# Substitutions in a minibinder against Snas_3208

A phenylalanine sits beside a leucine in a loop of the UPF0225 protein Snas_3208 from Actinomycetes, forming a hydrophobic patch in a site that also carries several charges. A 90-residue minibinder meets this site with its first two helices. All structures and binding effects described here are computed rather than measured.

Target: MSPALTDCPCGSGDGFDACCGRLHAGGNAATAEALMRSRYSAFATGDAAYLLRTWHASTRPRRLDLDAATTWTRLEIVAVSEGSLFHREGTVTFAAHHVRGGRVGVQRETSRFVREADQWFYVDGVG

Starting binder: MSDLLSSSERERRARENLERFREAVAILRRALARAPSVRERRAIVRELAGDFARLKREWLAGMRDEEDRRRLLRLWAIALRAFRRVLQEQ

In silico complex, binder last:
Amino acid sequence: MSPALTDCPCGSGDGFDACCGRLHAGGNAATAEALMRSRYSAFATGDAAYLLRTWHASTRPRRLDLDAATTWTRLEIVAVSEGSLFHREGTVTFAAHHVRGGRVGVQRETSRFVREADQWFYVDGVG
Amino acid sequence: MSDLLSSSERERRARENLERFREAVAILRRALARAPSVRERRAIVRELAGDFARLKREWLAGMRDEEDRRRLLRLWAIALRAFRRVLQEQ
């Protein structure tokens, strides 16, 4: 059972249109965690343009080639530090589960985020 | 540990926190105004209400000046009314 329009890929428990889909359609993430979840959903759906436009200009690559052989299956938020409207910076530590070539794997990262002019941007990974 | 700060350092921190709270309320109001539906406004409240309540409580506890405390509570009242309005929509 895979209710694509009902469940957001990020695992929030909300439907995609009310969760990450809202942000993909032009809404602003209110927190660094919300942005991180929306970027995960963009990786899962192959939306490189969304990833680039939410990438901070200081670290944004000129081009982003997504790995079509990787299927992202589950996101786990491990820890969040700062990243609310009361902060200008934040981090999110996560574990993203995937299947590639029939093999299960997990990618763990602590991602840094900054807020400029009411918008959160991804900066880079710090372990 | 911040309880070891001098009186003037506590006052500076309180004013910085008031400015951060004022800014956050302004951003909250703009985000709610931009949201086109009740569902989207509820998502915003779900993301933010806990942080507003927690920091209001924590920052109020660190404020000794009565006028600063009143200013924080007025800002909190603005945020709280916005949250309640959204939660009372259909």
């Amino acid at each position: 059972m895979s209710p694509a329009l009902t469940d957001c890929p990020c695992g929030s428990g909300d439907g995609f249109d009310a969760c990450c889909g809202r942000l993909h359609a032009g809404g602003n993430a209110a927190t660094a965690e919300a942005l991180m979840r929306s970027r995960y959903s963009a990786f899962a759906t192959g939306d490189a343009a969304y990833l680039l436009r939410t990438w901070h200009a200081s670290t944004r690559p000129r081009r982003l080639d997504l790995d079509a052989a990787t299927t992202w299956t589950r996101l786990e938020i491990v820890a969040v530090s700062e990243g609310s409207l009361f902060h200008r910076e934040g981090t999110v530590t996560f574990a993203a589960h995937h299947v590639r070539g029939g093999r299960v794997g997990v990618q763990r990262e602590t991602s840094r985020f900054v807020r400029e002019a009411d918008q959160w941007f991804y900066v880079d990974g710090v372990g | 540990m911040s309880d070891l700060l001098s009186s003037s350092e506590r006052e500076r921190r309180a004013r910085e926190n008031l400015e951060r709270f004022r800014e956050a309320v302004a951003i909250l109001r703009r985000a709610l105004a931009r949201a086109p539906s009740v569902r989207e406004r509820r998502a915003i409240v779900r993301e933010l209400a806990g942080d507003f309540a927690r920091l209001k409580r924590e920052w109020l506890a660190g404020m000794r000046d009565e006028e600063d405390r009143r200013r924080l509570l007025r800002l909190w009242a603005i945020a709280l009314r916005a949250f309640r309005r959204v939660l009372q929509e259909q």

Initially, binder residues F21, A24, F52, L55 and W59 gather around target F86, while binder R30, R46 and E47 form salt bridges with target D118, D14 and R22, respectively. Each mutant is compared with the parent sequence, meaning the best design so far.

## R30Y+R39I+W59L

With R30Y+R39I+W59L, the binder is expected to bind less tightly. The substitutions remove the salt bridge to target D118 and replace side chains resting on target A18 and F86. The mutant cannot be placed reliably, and no substitution can be blamed individually.

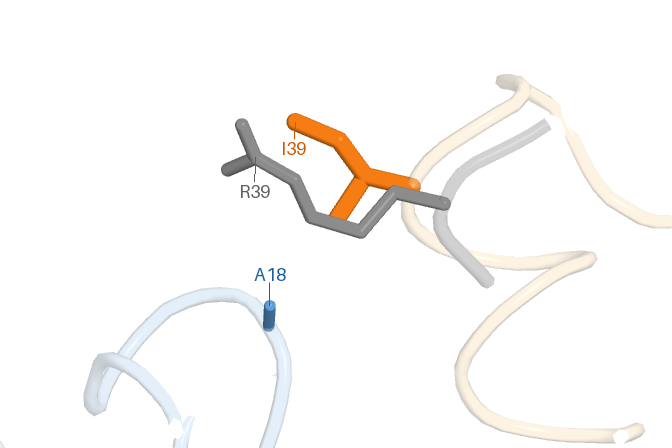
R39I near target A18, with the old side chain gray, the new one orange and target residues blue. In every panel, a dashed line is a polar contact in that particular model; the text follows the consensus of the predictions, so the two can differ.

## D51F

D51F likely makes a poorer binder than the parent sequence. The helix 2 aspartate only grazes target S84 and F86. A phenyl ring may not fit there, although no dependable model of the complex is available to confirm this.

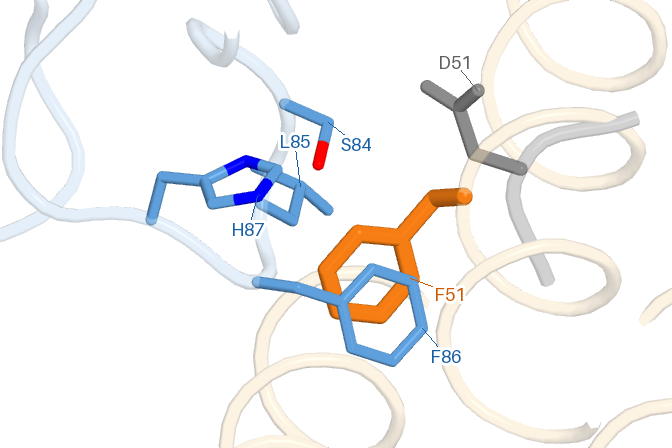
D51F, overlaid on the earlier pose, with target S84, L85, F86 and H87.

## F52G

The binder bearing F52G is predicted to stick to the target worse than the parent sequence. Its placement is uncertain, but glycine removes a ring that lies against target F86 and may also destabilize helix 2.

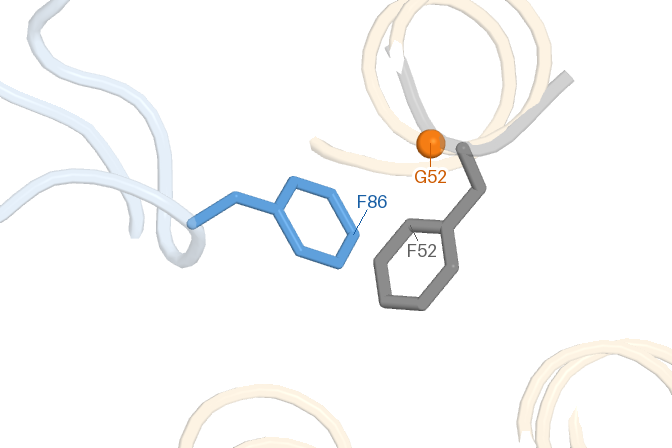
F52G beside target F86.

## R46F+E47R+W59Y

Modelled binding by the R46F+E47R+W59Y mutant trails that of the parent sequence. Helix 2 gives up the charges that pair with target D14 and R22, and the tryptophan touching target F86 becomes a smaller aromatic. The new arginine could repel target R22, but the geometry is unresolved and the effects cannot be separated.

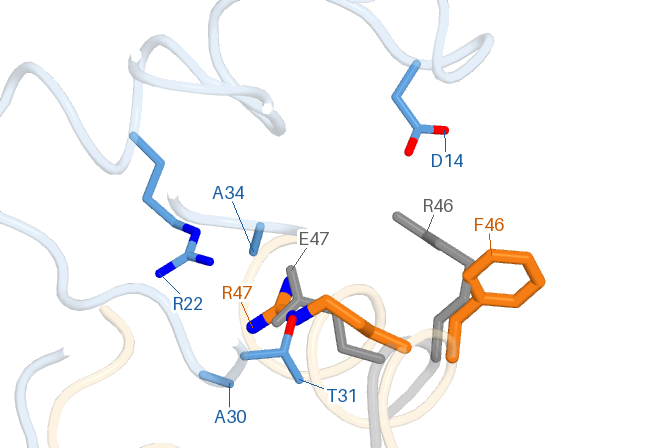
R46F and E47R, overlaid on the earlier pose, near target D14 and R22.

## D51W

With D51W, weaker binding is expected. Again an aromatic replaces the aspartate skimming target S84 and F86, and no trustworthy arrangement emerges. Together with D51F, this suggests that the position tolerates bulky rings poorly.

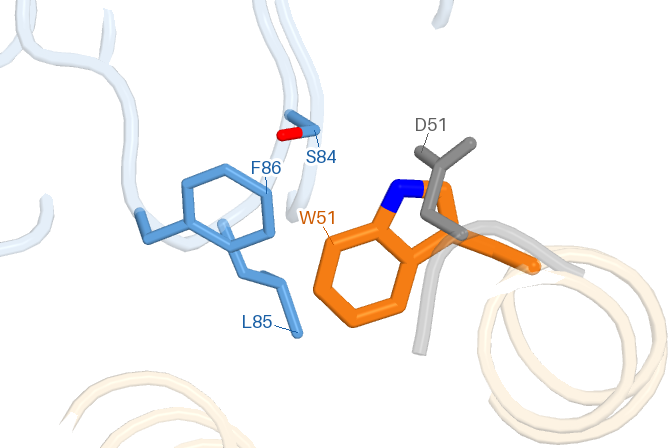
D51W beside target S84, L85 and F86.

## R34Y

R34Y likely yields a poorer binder than the parent sequence. The helix 1 arginine only brushes target N28 and D118, and the tyrosine's position is uncertain, so the contacts do not explain the loss.

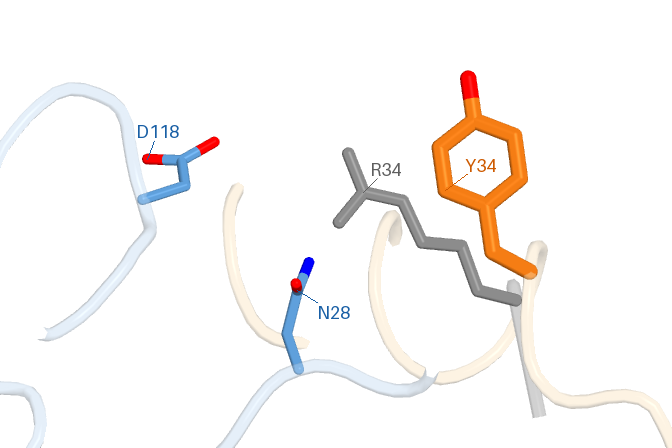
R34Y near target N28 and D118.

## L55F

The binder bearing L55F is predicted to hold the target far better than the parent sequence. Leucine at this helix 2 position contacts target F86, whereas phenylalanine also reaches target H87. Elsewhere, binder F52 gains contact with target L85, and binder R34 pairs with target D118. The broad, flat ring probably complements the loop's aromatic side chains better. L55F is carried forward.

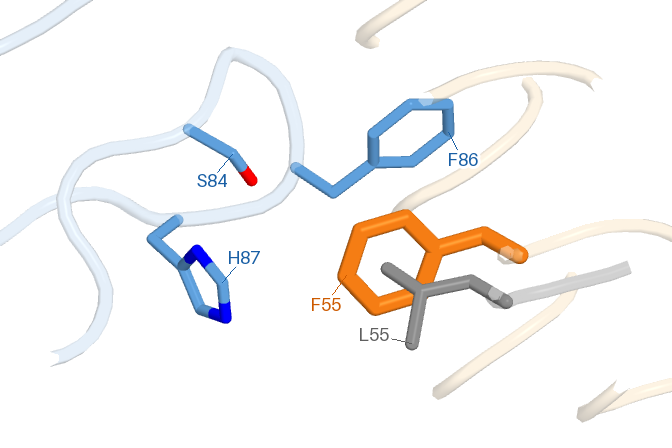
L55F with target S84, F86 and H87.

## E23Y

Computed binding by the E23Y mutant falls far behind that of the parent sequence. The helix 1 glutamate forms salt bridges with target R88 and R115. Tyrosine lies against target R115 and hydrogen-bonds to it and to the backbone of target A117, but these neutral contacts apparently cannot replace a negative charge between arginines.

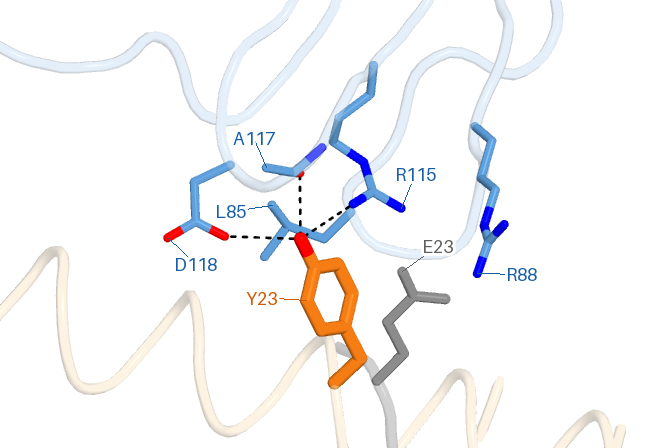
E23Y among target R88, R115 and A117.

## A24G

With A24G, the binder is expected to bind about as tightly. Glycine in helix 1 gives up most of alanine's contact with target L85 and F86, and binder D51 also loses its packing against that phenylalanine. The methyl group seems to contribute little, and the parent sequence is retained.

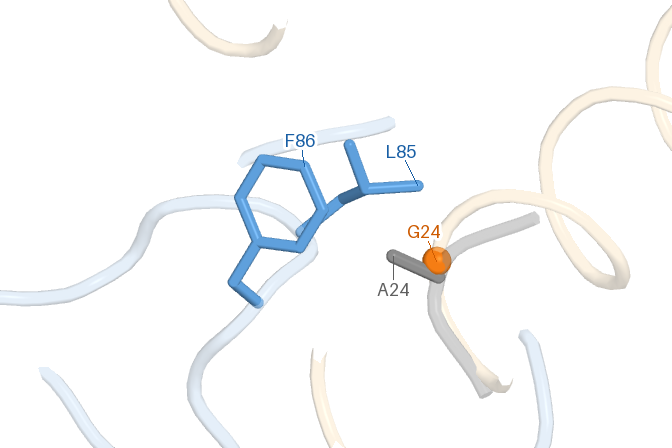
A24G beside target L85 and F86.

## F55D

F55D likely makes a far poorer binder than the parent sequence. Aspartate hydrogen-bonds to target S84 and still touches target F86, but loses target H87, while binder F52 parts from target L85. New contacts by binder E47 and D51 do not compensate. Losing the ring and placing a charge against a hydrophobic patch are both plausible costs.

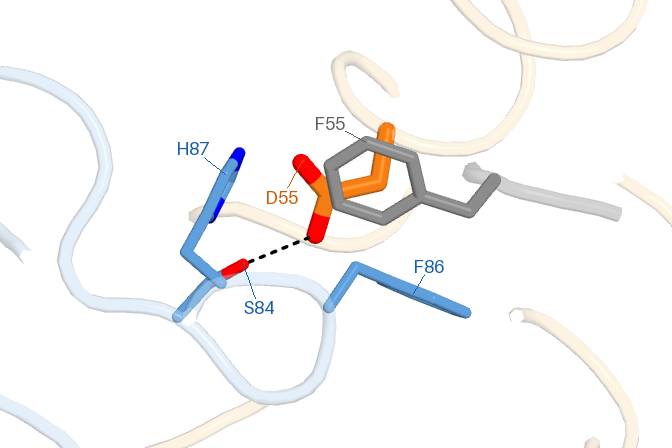
F55D with target S84, F86 and H87.

## R34A

The binder bearing R34A is predicted to stick about as well as the parent sequence. Alanine loses the salt bridge to target D118 and makes no lasting contact. That bridge appears dispensable, perhaps because binder R30 can pair with the same aspartate, so the R34Y penalty may reflect the tyrosine itself. R34A is not adopted.

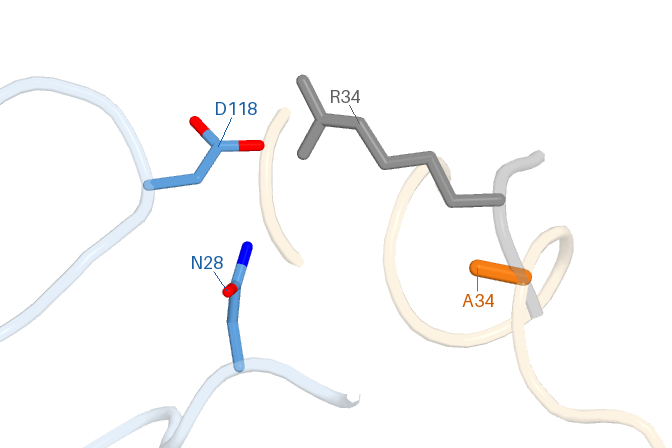
R34A near target N28 and D118.

## L48H

Predicted binding by the L48H mutant trails that of the parent sequence. The helix 2 leucine touches target A30, and histidine touches both target A30 and L85. Added contact does not help here, possibly because a polar ring suits these nonpolar neighbours poorly.

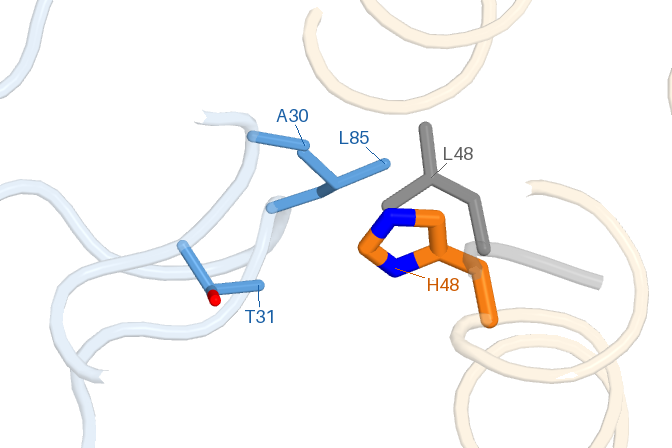
L48H with target A30, T31 and L85.

## E40D

With E40D, the binder is expected to bind more tightly. Both acids rest against target R22, but with the shorter one, binder A43 meets that arginine too, suggesting that helix 2 settles closer. Binder R34 loses its bridge to target D118, consistent with that pairing being dispensable. E40D joins L55F in the parent sequence.

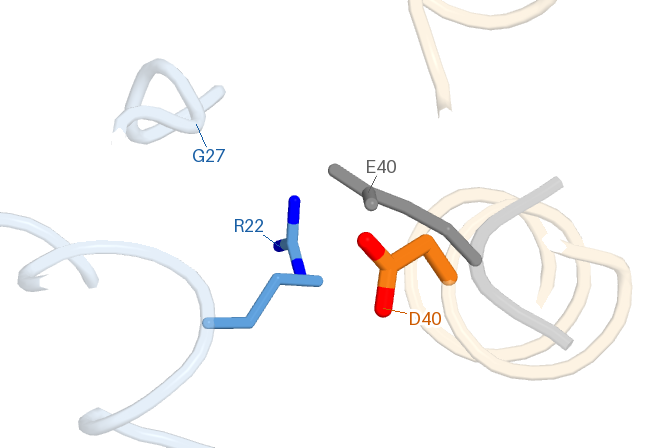
E40D near target R22 and G27.

## S8G+I27L+A43G

S8G+I27L+A43G likely gives a far poorer binder than the parent sequence. Binder position 8 has no persistent target contact in either form, position 27 keeps target L85 but loses target D118, and position 43 nearly leaves target R22. Binder E23 also loses its salt bridges to target R88 and R115. This mutant alone cannot apportion the damage.

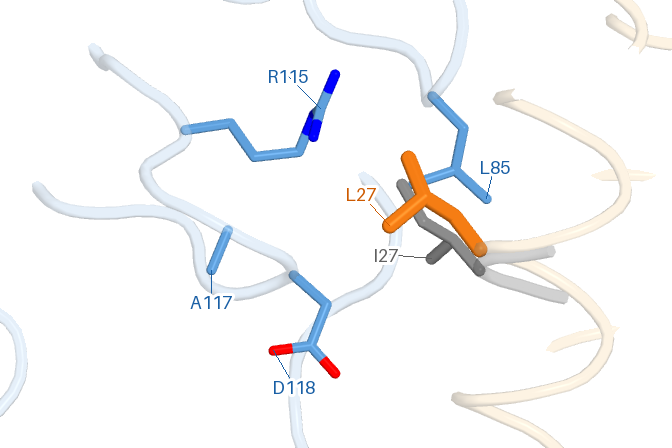
I27L with target L85, R115 and D118.

## A43G

The binder bearing A43G alone is predicted to stick far worse than the parent sequence. Without the methyl group, contact with target R22 becomes marginal. Binder E47 trades its hydrogen bond to target T31 for one to the backbone of target A30, and binder E23 loses its bridge to target R115. Reduced packing or a more flexible helix 2 may be responsible.

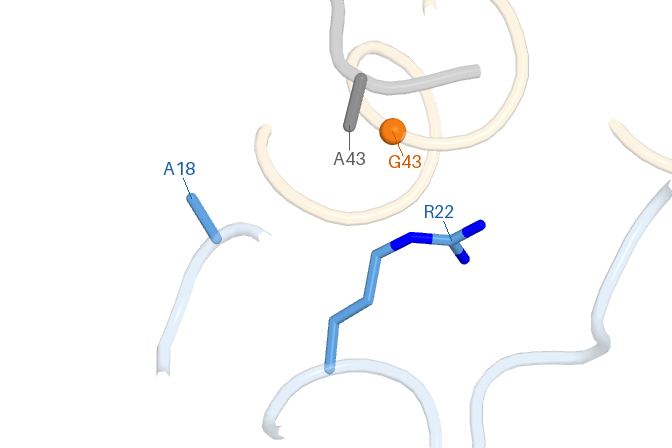
A43G beside target A18 and R22.

## I27L

Modelled binding by the I27L mutant falls far short of that of the parent sequence. Leucine preserves isoleucine's contacts with target L85 and D118 and adds target R115, so the contacts offer no clear explanation. Isoleucine's β-branched shape may matter at this helix 1 position.

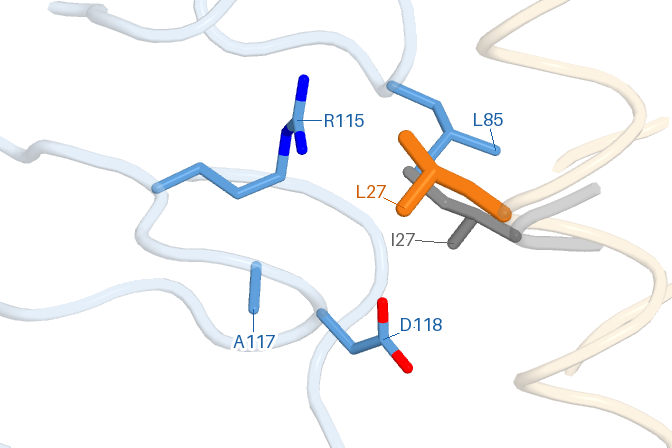
I27L among target L85, R115, A117 and D118.

## A31L+A43G+L48T

With A31L+A43G+L48T, tighter binding is expected. In helix 1, leucine reaches target N28, A30 and L85, where alanine has no stable contact. Binder T48 keeps target L85 but releases target A30, and binder G43 again scarcely meets target R22. Binder D40 now forms a salt bridge with that arginine, and binder R20 hydrogen-bonds to the backbone of target F86.

Because A43G alone is strongly unfavourable, its companions probably compensate, perhaps with the new leucine filling space vacated at position 48. Neither is tested alone. All three substitutions are carried forward.

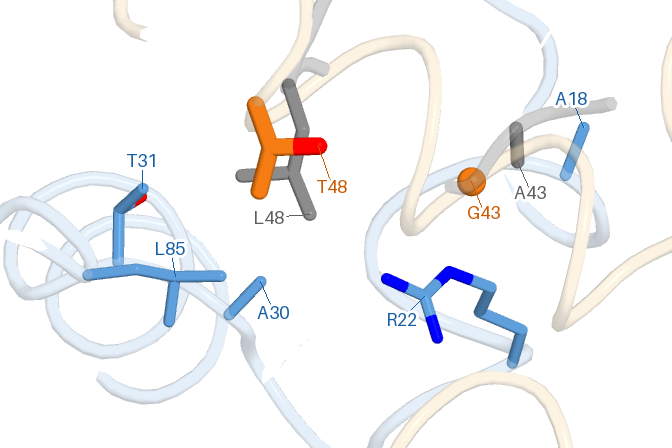
L48T and A43G with target R22, A30 and L85.

## F55V

F55V likely makes a far poorer binder than the parent sequence. Valine retains target F86 but misses target H87, and binder R20 loses its hydrogen bond to the loop. Since leucine, aspartate and valine all fare much worse than phenylalanine, this position appears to need reach as well as hydrophobicity.

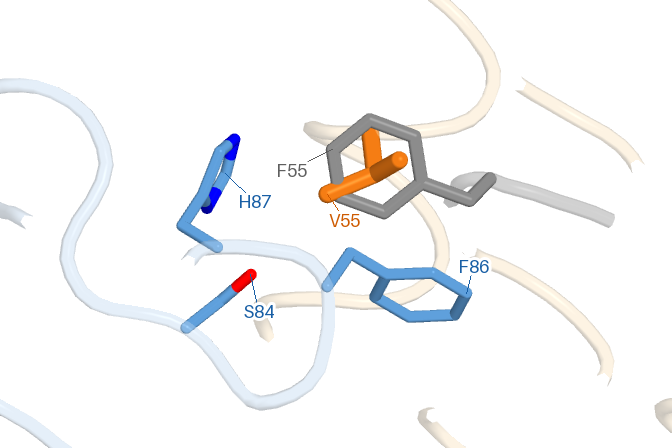
F55V with target S84, F86 and H87.

## The resulting design

The best design carries A31L+E40D+A43G+L48T+L55F. It is predicted to bind far better than the starting binder, and its interface is modelled with confidence.

Final binder: MSDLLSSSERERRARENLERFREAVAILRRLLARAPSVRDRRGIVRETAGDFARFKREWLAGMRDEEDRRRLLRLWAIALRAFRRVLQEQ

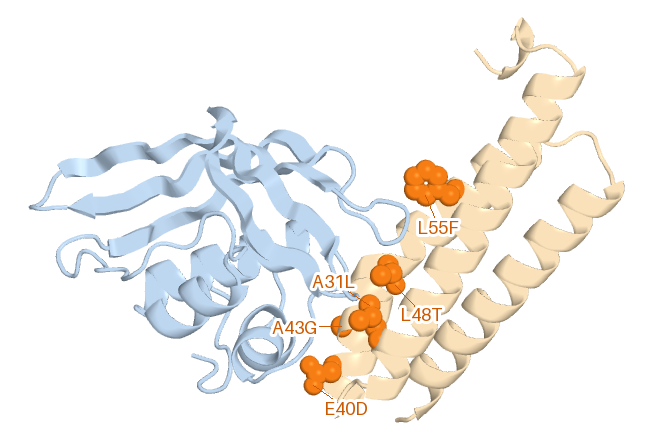
The final complex, with the target pale blue, the binder pale orange and side chains that differ from the start as orange spheres.

## What the predictions favour

The predictions favour a hydrophobic cradle for the target's L85–F86–H87 loop. Binder F21, F52, F55 and W59 supply its aromatic surface, with the strongest evidence for phenylalanine at 55. Beside target L85, they prefer isoleucine to leucine at binder position 27, while binder L31 and T48 are supported only in combination with G43.

Around this core, they favour complementary charges, notably glutamate at binder position 23 near the target's arginines and the short acid D40 against target R22. Binder R30, R46 and E47 also form salt bridges in the final model, although none is tested singly.

They disfavour bulky rings at binder position 51, tyrosine at 23 or 34, histidine at 48, smaller or acidic residues at 55, and glycine at 52 or, without accompanying changes, at 43.